Redesigning a nanobody against penicillinase repressor

The target is the bacterial penicillinase repressor: MEETMPSENEWLIMELFWANNSPMTSAEVIEALQQKKGISAKTVRVMINRLCQKKILDYTIDLKDSRIYHYFPAKTKTDCLKGKSEHFIKSYFAGNSVNAATALIQTLPLTDKQRQEISDILEQSTEQKNDD

The starting nanobody, numbered sequentially rather than by an antibody scheme, is: QVQLQESGGGLVQPGGSLRLSCAASGSISSLNGLGWYRQPPGKQREWVATILGGGSTSYADSVKGRFAISRDNAKNTVYLQMNDLKPEDTAVYYCNAVRFGQQSWGQGTQVTVSS

Predicted structure:
Amino acid sequence: MEETMPSENEWLIMELFWANNSPMTSAEVIEALQQKKGISAKTVRVMINRLCQKKILDYTIDLKDSRIYHYFPAKTKTDCLKGKSEHFIKSYFAGNSVNAATALIQTLPLTDKQRQEISDILEQSTEQKNDD
Amino acid sequence: QVQLQESGGGLVQPGGSLRLSCAASGSISSLNGLGWYRQPPGKQREWVATILGGGSTSYADSVKGRFAISRDNAKNTVYLQMNDLKPEDTAVYYCNAVRFGQQSWGQGTQVTVSS
Repeated sequence: MEETMPSENEWLIMELFWANNSPMTSAEVIEALQQKKGISAKTVRVMINRLCQKKILDYTIDLKDSRIYHYFPAKTKTDCLKGKSEHFIKSYFAGNSVNAATALIQTLPLTDKQRQEISDILEQSTEQKNDD
Repeated sequence: QVQLQESGGGLVQPGGSLRLSCAASGSISSLNGLGWYRQPPGKQREWVATILGGGSTSYADSVKGRFAISRDNAKNTVYLQMNDLKPEDTAVYYCNAVRFGQQSWGQGTQVTVSS
């Protein structure tokens, strides 16, 4: 899982891809990020290459110009969030899911509505039996 | 190397509908992108629609609202539902699959929209 997770900086690029739903060229990604975040073209290209190496992005080559690549996600946001959550539990709680969940719940200023939403999710998860 | 075979092409009147199928020789659940391209007579091949591994779809402007791409992972098949067909949709339609920069293409199926 670690080799397939986006870094925090790479996550900014992936948010763009997941929001857009269409393949994008590196030029289109550079334009979008330079306007909002000031990230250099070189940095964007490096991060795109890393995401491809991690098998998080995939691409086709343009039909007319072989120097142009059209990138798209190979993993969903949900897939990547699962991987980051598993890494977090492994890295900081020695894989103890109860300790990880407890730490998060105890530090969060949850409203009564939010507590109920979490309780509902737990009931649903227990009924589904998602153990491996 | 997945092998792809299109079917479902034919002759149809303007305004009609047609569904193309693309059968894959292996599991399509591991493919990152599946799509349809077309080559109109005397023109270059052009993109039509894509469905990603996560289910997101996108379409060329010329077919948006009329065409729908879908997949059935259990049958290892990709579909293109084509509605409100126009003479401009006449082309050889090609199925395409992508896995980490590797593209596979079918042999194509002819769609002709004519009175």

All structures and binding changes here are computed predictions, not measurements.

If the binder takes on L to V at position 52 and F to Y at position 100, its engagement with the target is predicted to be preserved. In CDR2, the smaller V52 still rests against target F72. In CDR3, Y100 keeps the contact with target K55 and the backbone hydrogen bond to D58 but loses A74, while the binder's R45 picks up target L63. The starting design remains the parent, the best design so far.

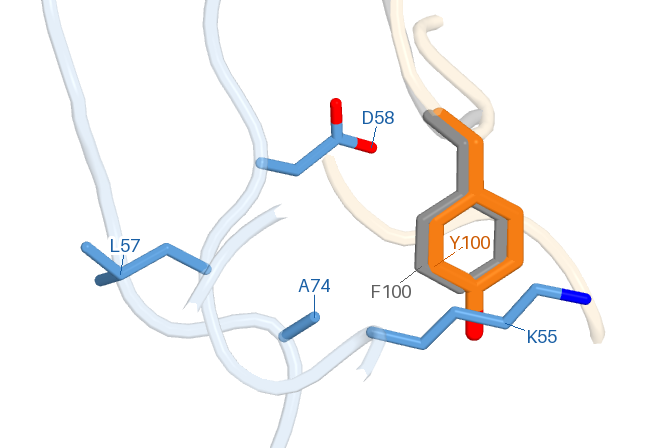
F to Y at position 100, with the old side chain gray, the new one orange, and target K55, D58 and A74 blue. In every panel, a dashed line is a polar contact in that particular model; the text goes by what most predictions agree on, which may be fewer bonds.

Replacing L with I at position 52 and G with L at position 101 severely compromises predicted affinity. No reliable bound structure emerges. In the parent, L52 touches target F72 and the G101 backbone hydrogen bonds to target D58. Leucine may fit that stretch of CDR3 poorly, though either replacement could be responsible.

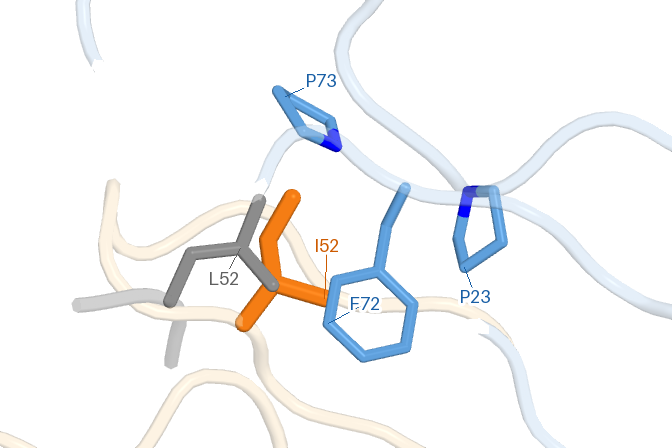
L to I at position 52, near target P23, F72 and P73.

Next come G to I at position 53 and F to Y at position 100, and predicted affinity improves. G53 has no steady partner, whereas I53 reaches target A74, K75 and T76, plausibly burying more surface. Y100 keeps target K55 and D58 but loses A74, and the binder's S56 gains target N21. Both replacements pass into the new parent.

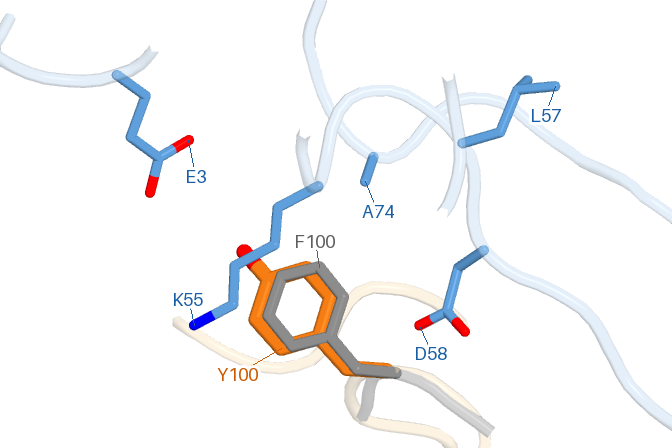
F to Y at position 100, near target K55, D58 and A74.

Given I to P at position 53 and Y to E at position 100, the binder is expected to bind worse. P53 retains target A74 but gives up K75 and T76. E100 forms a salt bridge with target K55, and L52 adds target P73, yet these gains apparently fall short. Exposed charge pairs often contribute little because water competes for both partners.

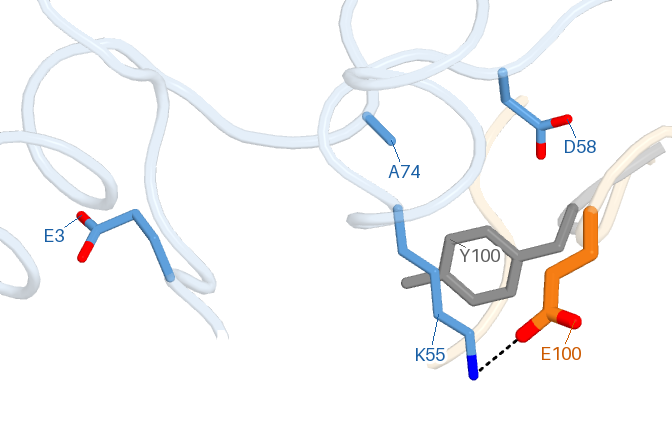
Y to E at position 100, near target E3, K55 and D58.

The variant with T to Y at position 57 and V to R at position 98 is modelled to bind far less strongly than the parent. It has no dependable placement on the target. The parent's T57 only grazes target N21, but V98 sits against target T60 and F72, where a long, charged arginine probably fits badly.

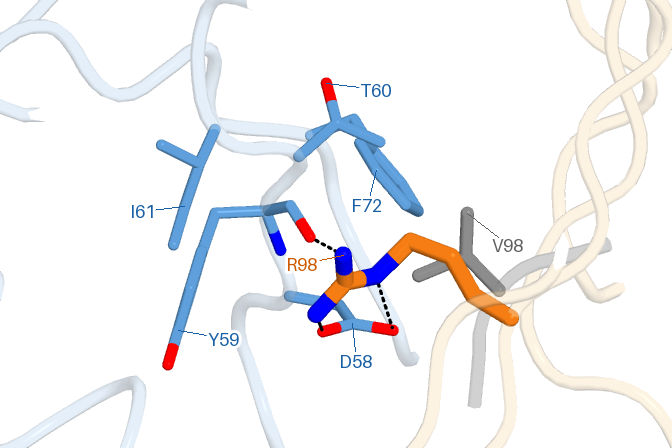
V to R at position 98, near target D58, T60 and F72.

When I to R at position 53 and G to R at position 101 are applied, predicted binding weakens. R53 trades packing along target A74, K75 and T76 for a hydrogen bond to the A74 backbone. R101 keeps its backbone bond to target D58 and adds Y59. Elsewhere, N32 gains target F72 and Q103 loses target T60. The new contacts seem not to repay the lost packing.

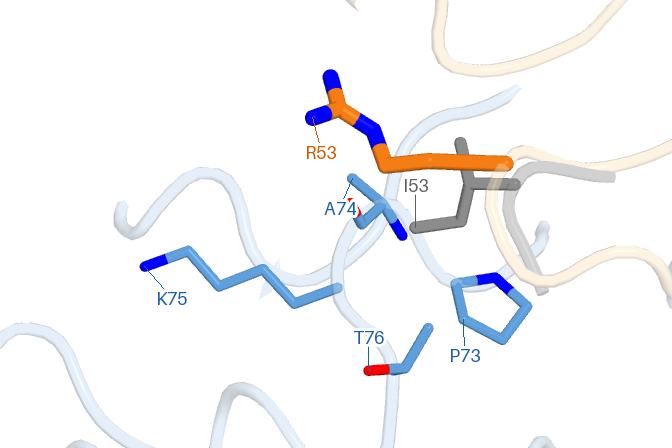
I to R at position 53, near target A74, K75 and T76.

If the binder takes on N to F at position 32 and Y to K at position 100, its engagement is predicted to be badly impaired. No trustworthy complex results. Phenylalanine cannot reproduce the side-chain hydrogen bond from N32, in CDR1, to target D58, and lysine would put a positive charge beside target K55. Either could hurt.

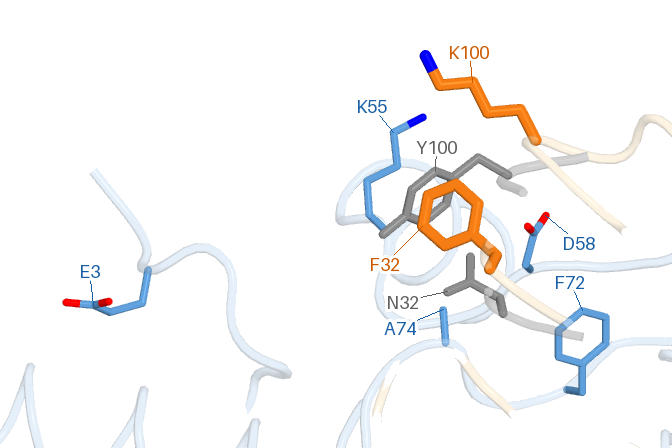
N to F at position 32 and Y to K at position 100, near target K55, D58 and F72.

Replacing L with F at position 31 and G with A at position 33 boosts predicted affinity. Where G33 only brushes target F72, A33 packs against it, and neighboring N32 regains that contact too. Position 31 has no steady target contact before or after. The added methyl may fill a gap, or F31 may shape CDR1 indirectly. Both are carried into the new parent.

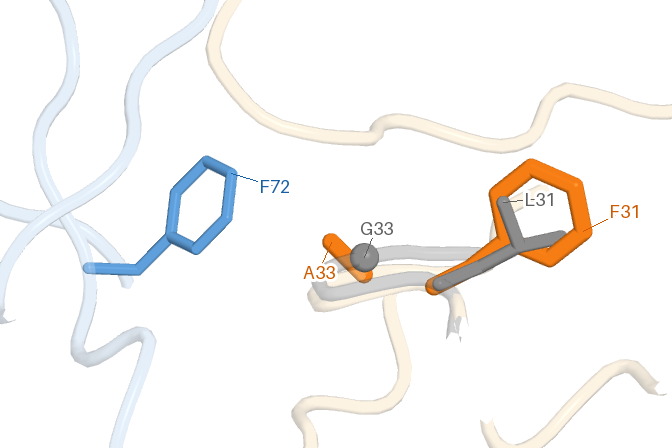
L to F at position 31 and G to A at position 33, with target F72.

With T to I at position 57 and R to L at position 99, predicted affinity is maintained. Old and new side chains alike merely skim target N21 and D58, respectively, so extra hydrophobicity probably has little to act on. N32 slips off target F72, and the parent stays.

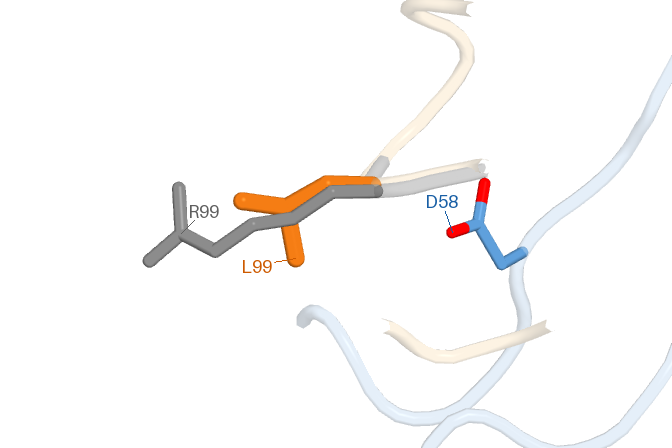
R to L at position 99, with target D58.

Given N to F at position 32 and L to W at position 52, the binder is expected to bind far worse. Its placement becomes uncertain. Both original residues touch target F72, so two large rings may crowd that patch, and the side chain that bonds to target D58 is again removed.

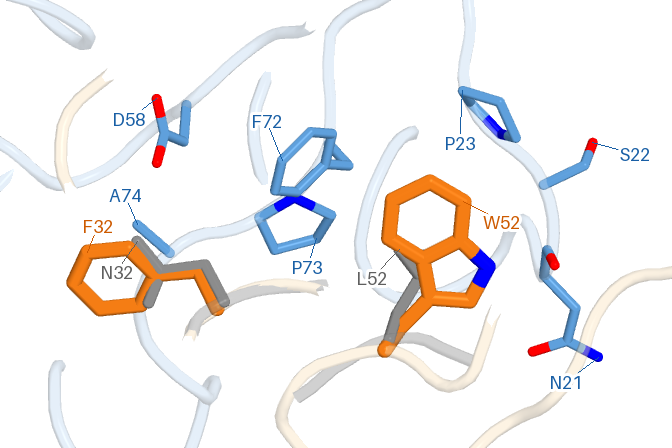
N to F at position 32 and L to W at position 52, near target P23, D58 and F72.

The variant with Y to F at position 100 and Q to E at position 103 is modelled to bind about as strongly as the parent. Like Y100 in this parent, F100 touches target K55 and A74 and bonds to D58 through its backbone, suggesting the hydroxyl is dispensable. E103 lies against target T60 as glutamine does. Neither is kept.

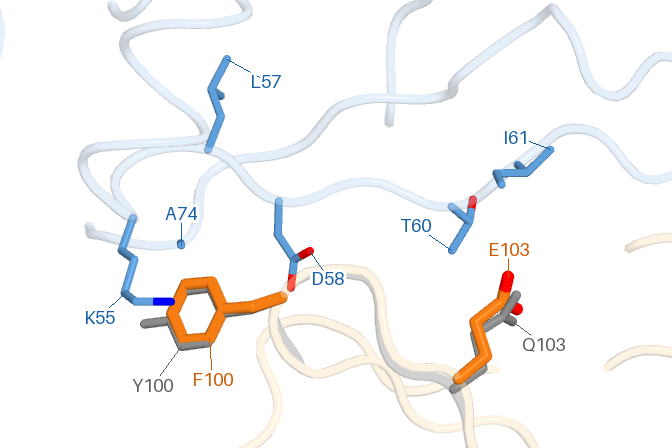
Y to F at position 100 and Q to E at position 103, near target K55, D58 and T60.

When L to F at position 52 and Y to F at position 100 are applied, predicted binding is essentially unchanged. F52 keeps target F72 and adds P23, while F100 preserves the tyrosine's contacts. However, N32 loses target F72 and S58 loses target S22, perhaps cancelling the gain. The parent stands.

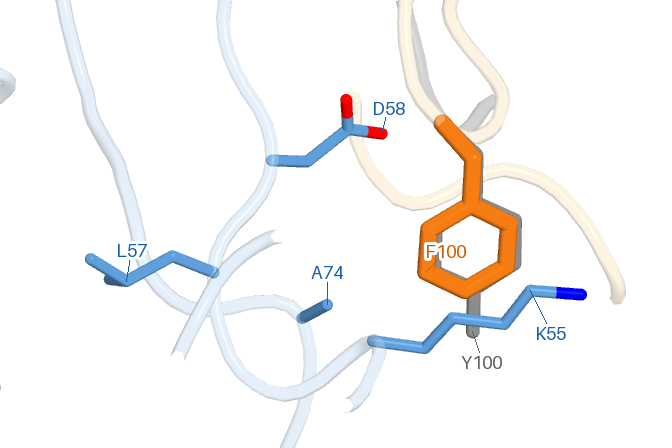
Y to F at position 100, near target K55, D58 and A74.

If the binder takes on T to I at position 57 and Y to F at position 100, its engagement is predicted to be preserved. I57 remains at the fringe of target N21, and F100 holds the same target partners, K55, A74 and D58. The parent is again retained.

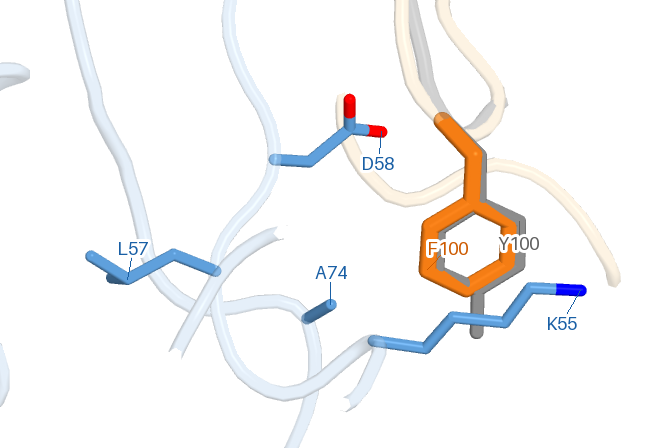
Y to F at position 100, with target K55, L57, D58 and A74.

Replacing V with K at position 98 and Q with G at position 103 severely compromises predicted affinity. K98 still reaches target T60 but loses F72, and G103 lets go of T60. Together with the earlier arginine variant, this suggests that position 98 suits a compact nonpolar residue, although neither variant isolates it.

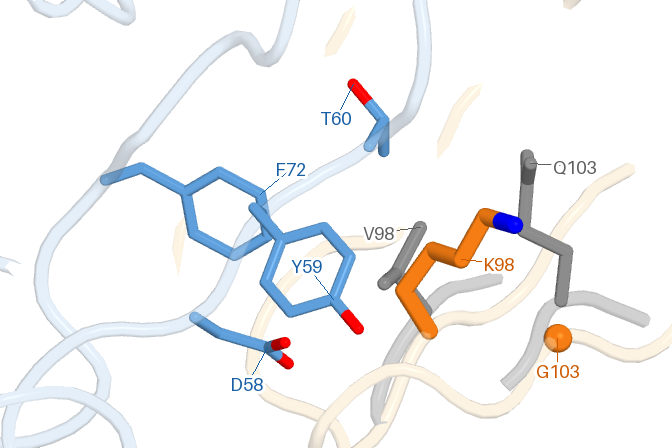
V to K at position 98 and Q to G at position 103, near target T60 and F72.

Next are S to Q at position 56 and Y to Q at position 100, and predicted affinity worsens. Q56 touches target N21 without serine's hydrogen bond. Q100 keeps target K55 and D58 but loses A74. Flexible glutamine may be too long for the first site and a poor substitute for a flat ring at the second.

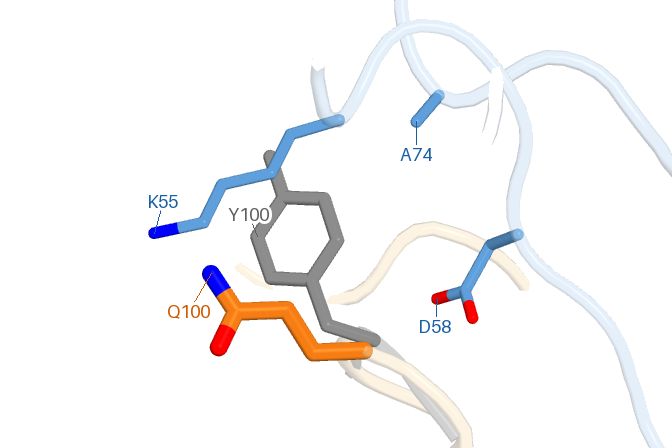
Y to Q at position 100, near target K55, D58 and A74.

Given I to V at position 53 and Y to V at position 100, the binder is expected to bind worse. V53 touches target A74, as I53 does in this parent. V100 retains the backbone bond to target D58 but loses both K55 and A74, presumably because it is too short to reach them.

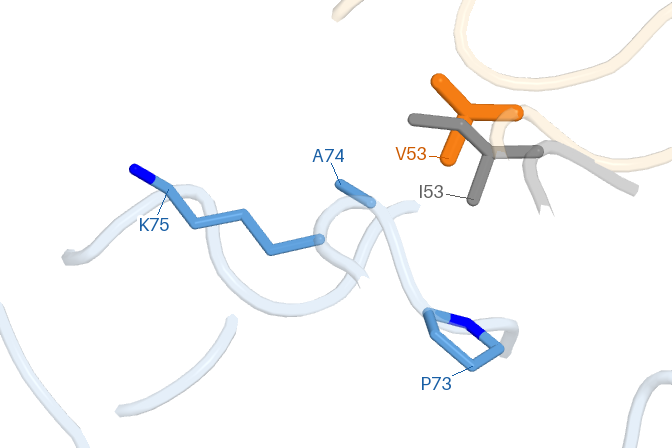
I to V at position 53, near target P73, A74 and K75.

The variant with L to I at position 52 and S to P at position 56 is modelled to bind about as strongly as the parent, and is not kept. I52 holds target F72 and adds P73, while P56 touches target N21 without a hydrogen bond. That bond thus looks optional, unless the added packing compensates for it.

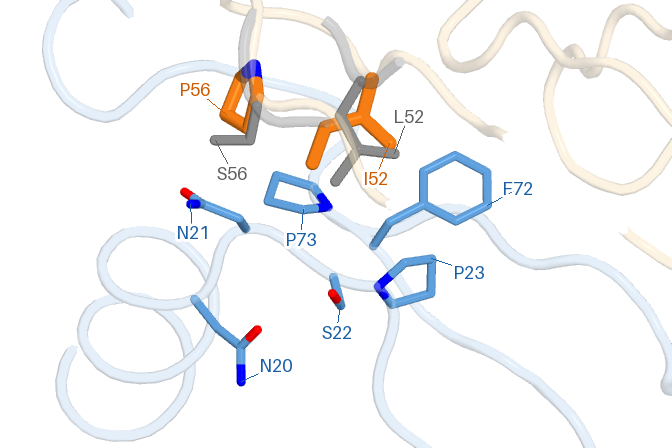
L to I at position 52 and S to P at position 56, near target N21, F72 and P73.

When N to Y at position 32 and S to N at position 56 are applied, predicted binding weakens sharply. There is no credible complex to inspect. In the parent, these positions hydrogen bond to target D58 and N21, respectively. Every variant with a ring at position 32 fares this badly, hinting that bulk there is disruptive, though each carries another replacement.

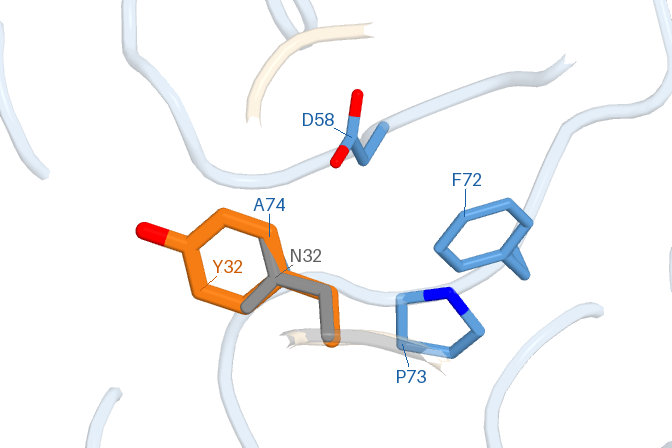
N to Y at position 32, near target D58, F72 and A74.

The best design combines L to F at position 31, G to A at position 33, G to I at position 53 and F to Y at position 100. It is predicted to bind far better than the start, with moderate confidence in its interface: QVQLQESGGGLVQPGGSLRLSCAASGSISSFNALGWYRQPPGKQREWVATILIGGSTSYADSVKGRFAISRDNAKNTVYLQMNDLKPEDTAVYYCNAVRYGQQSWGQGTQVTVSS

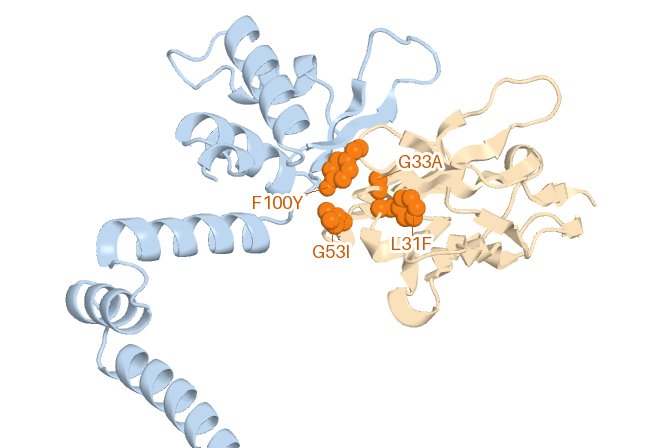
The final complex, with the target pale blue, the binder pale orange and the replaced side chains as orange spheres.

The predictions favor a binder that hydrogen bonds to target D58 and packs closely around target F72 and A74. On the binder, that means asparagine at 32, alanine at 33 (tested only alongside F31), a compact nonpolar residue such as valine at 98, and isoleucine at 53. Position 100 favors an aromatic ring, Y or F, against target K55, while its backbone and that of G101 bond to target D58.

Position 52 accepts V, I, L or F, and peripheral positions 57 and 99 show little to gain. The predictions argue against rings at 32, long positive side chains at 98, nonaromatic residues at 100, proline or arginine at 53, and bulk at 101. Because the replacements come in pairs, each of these preferences remains an inference.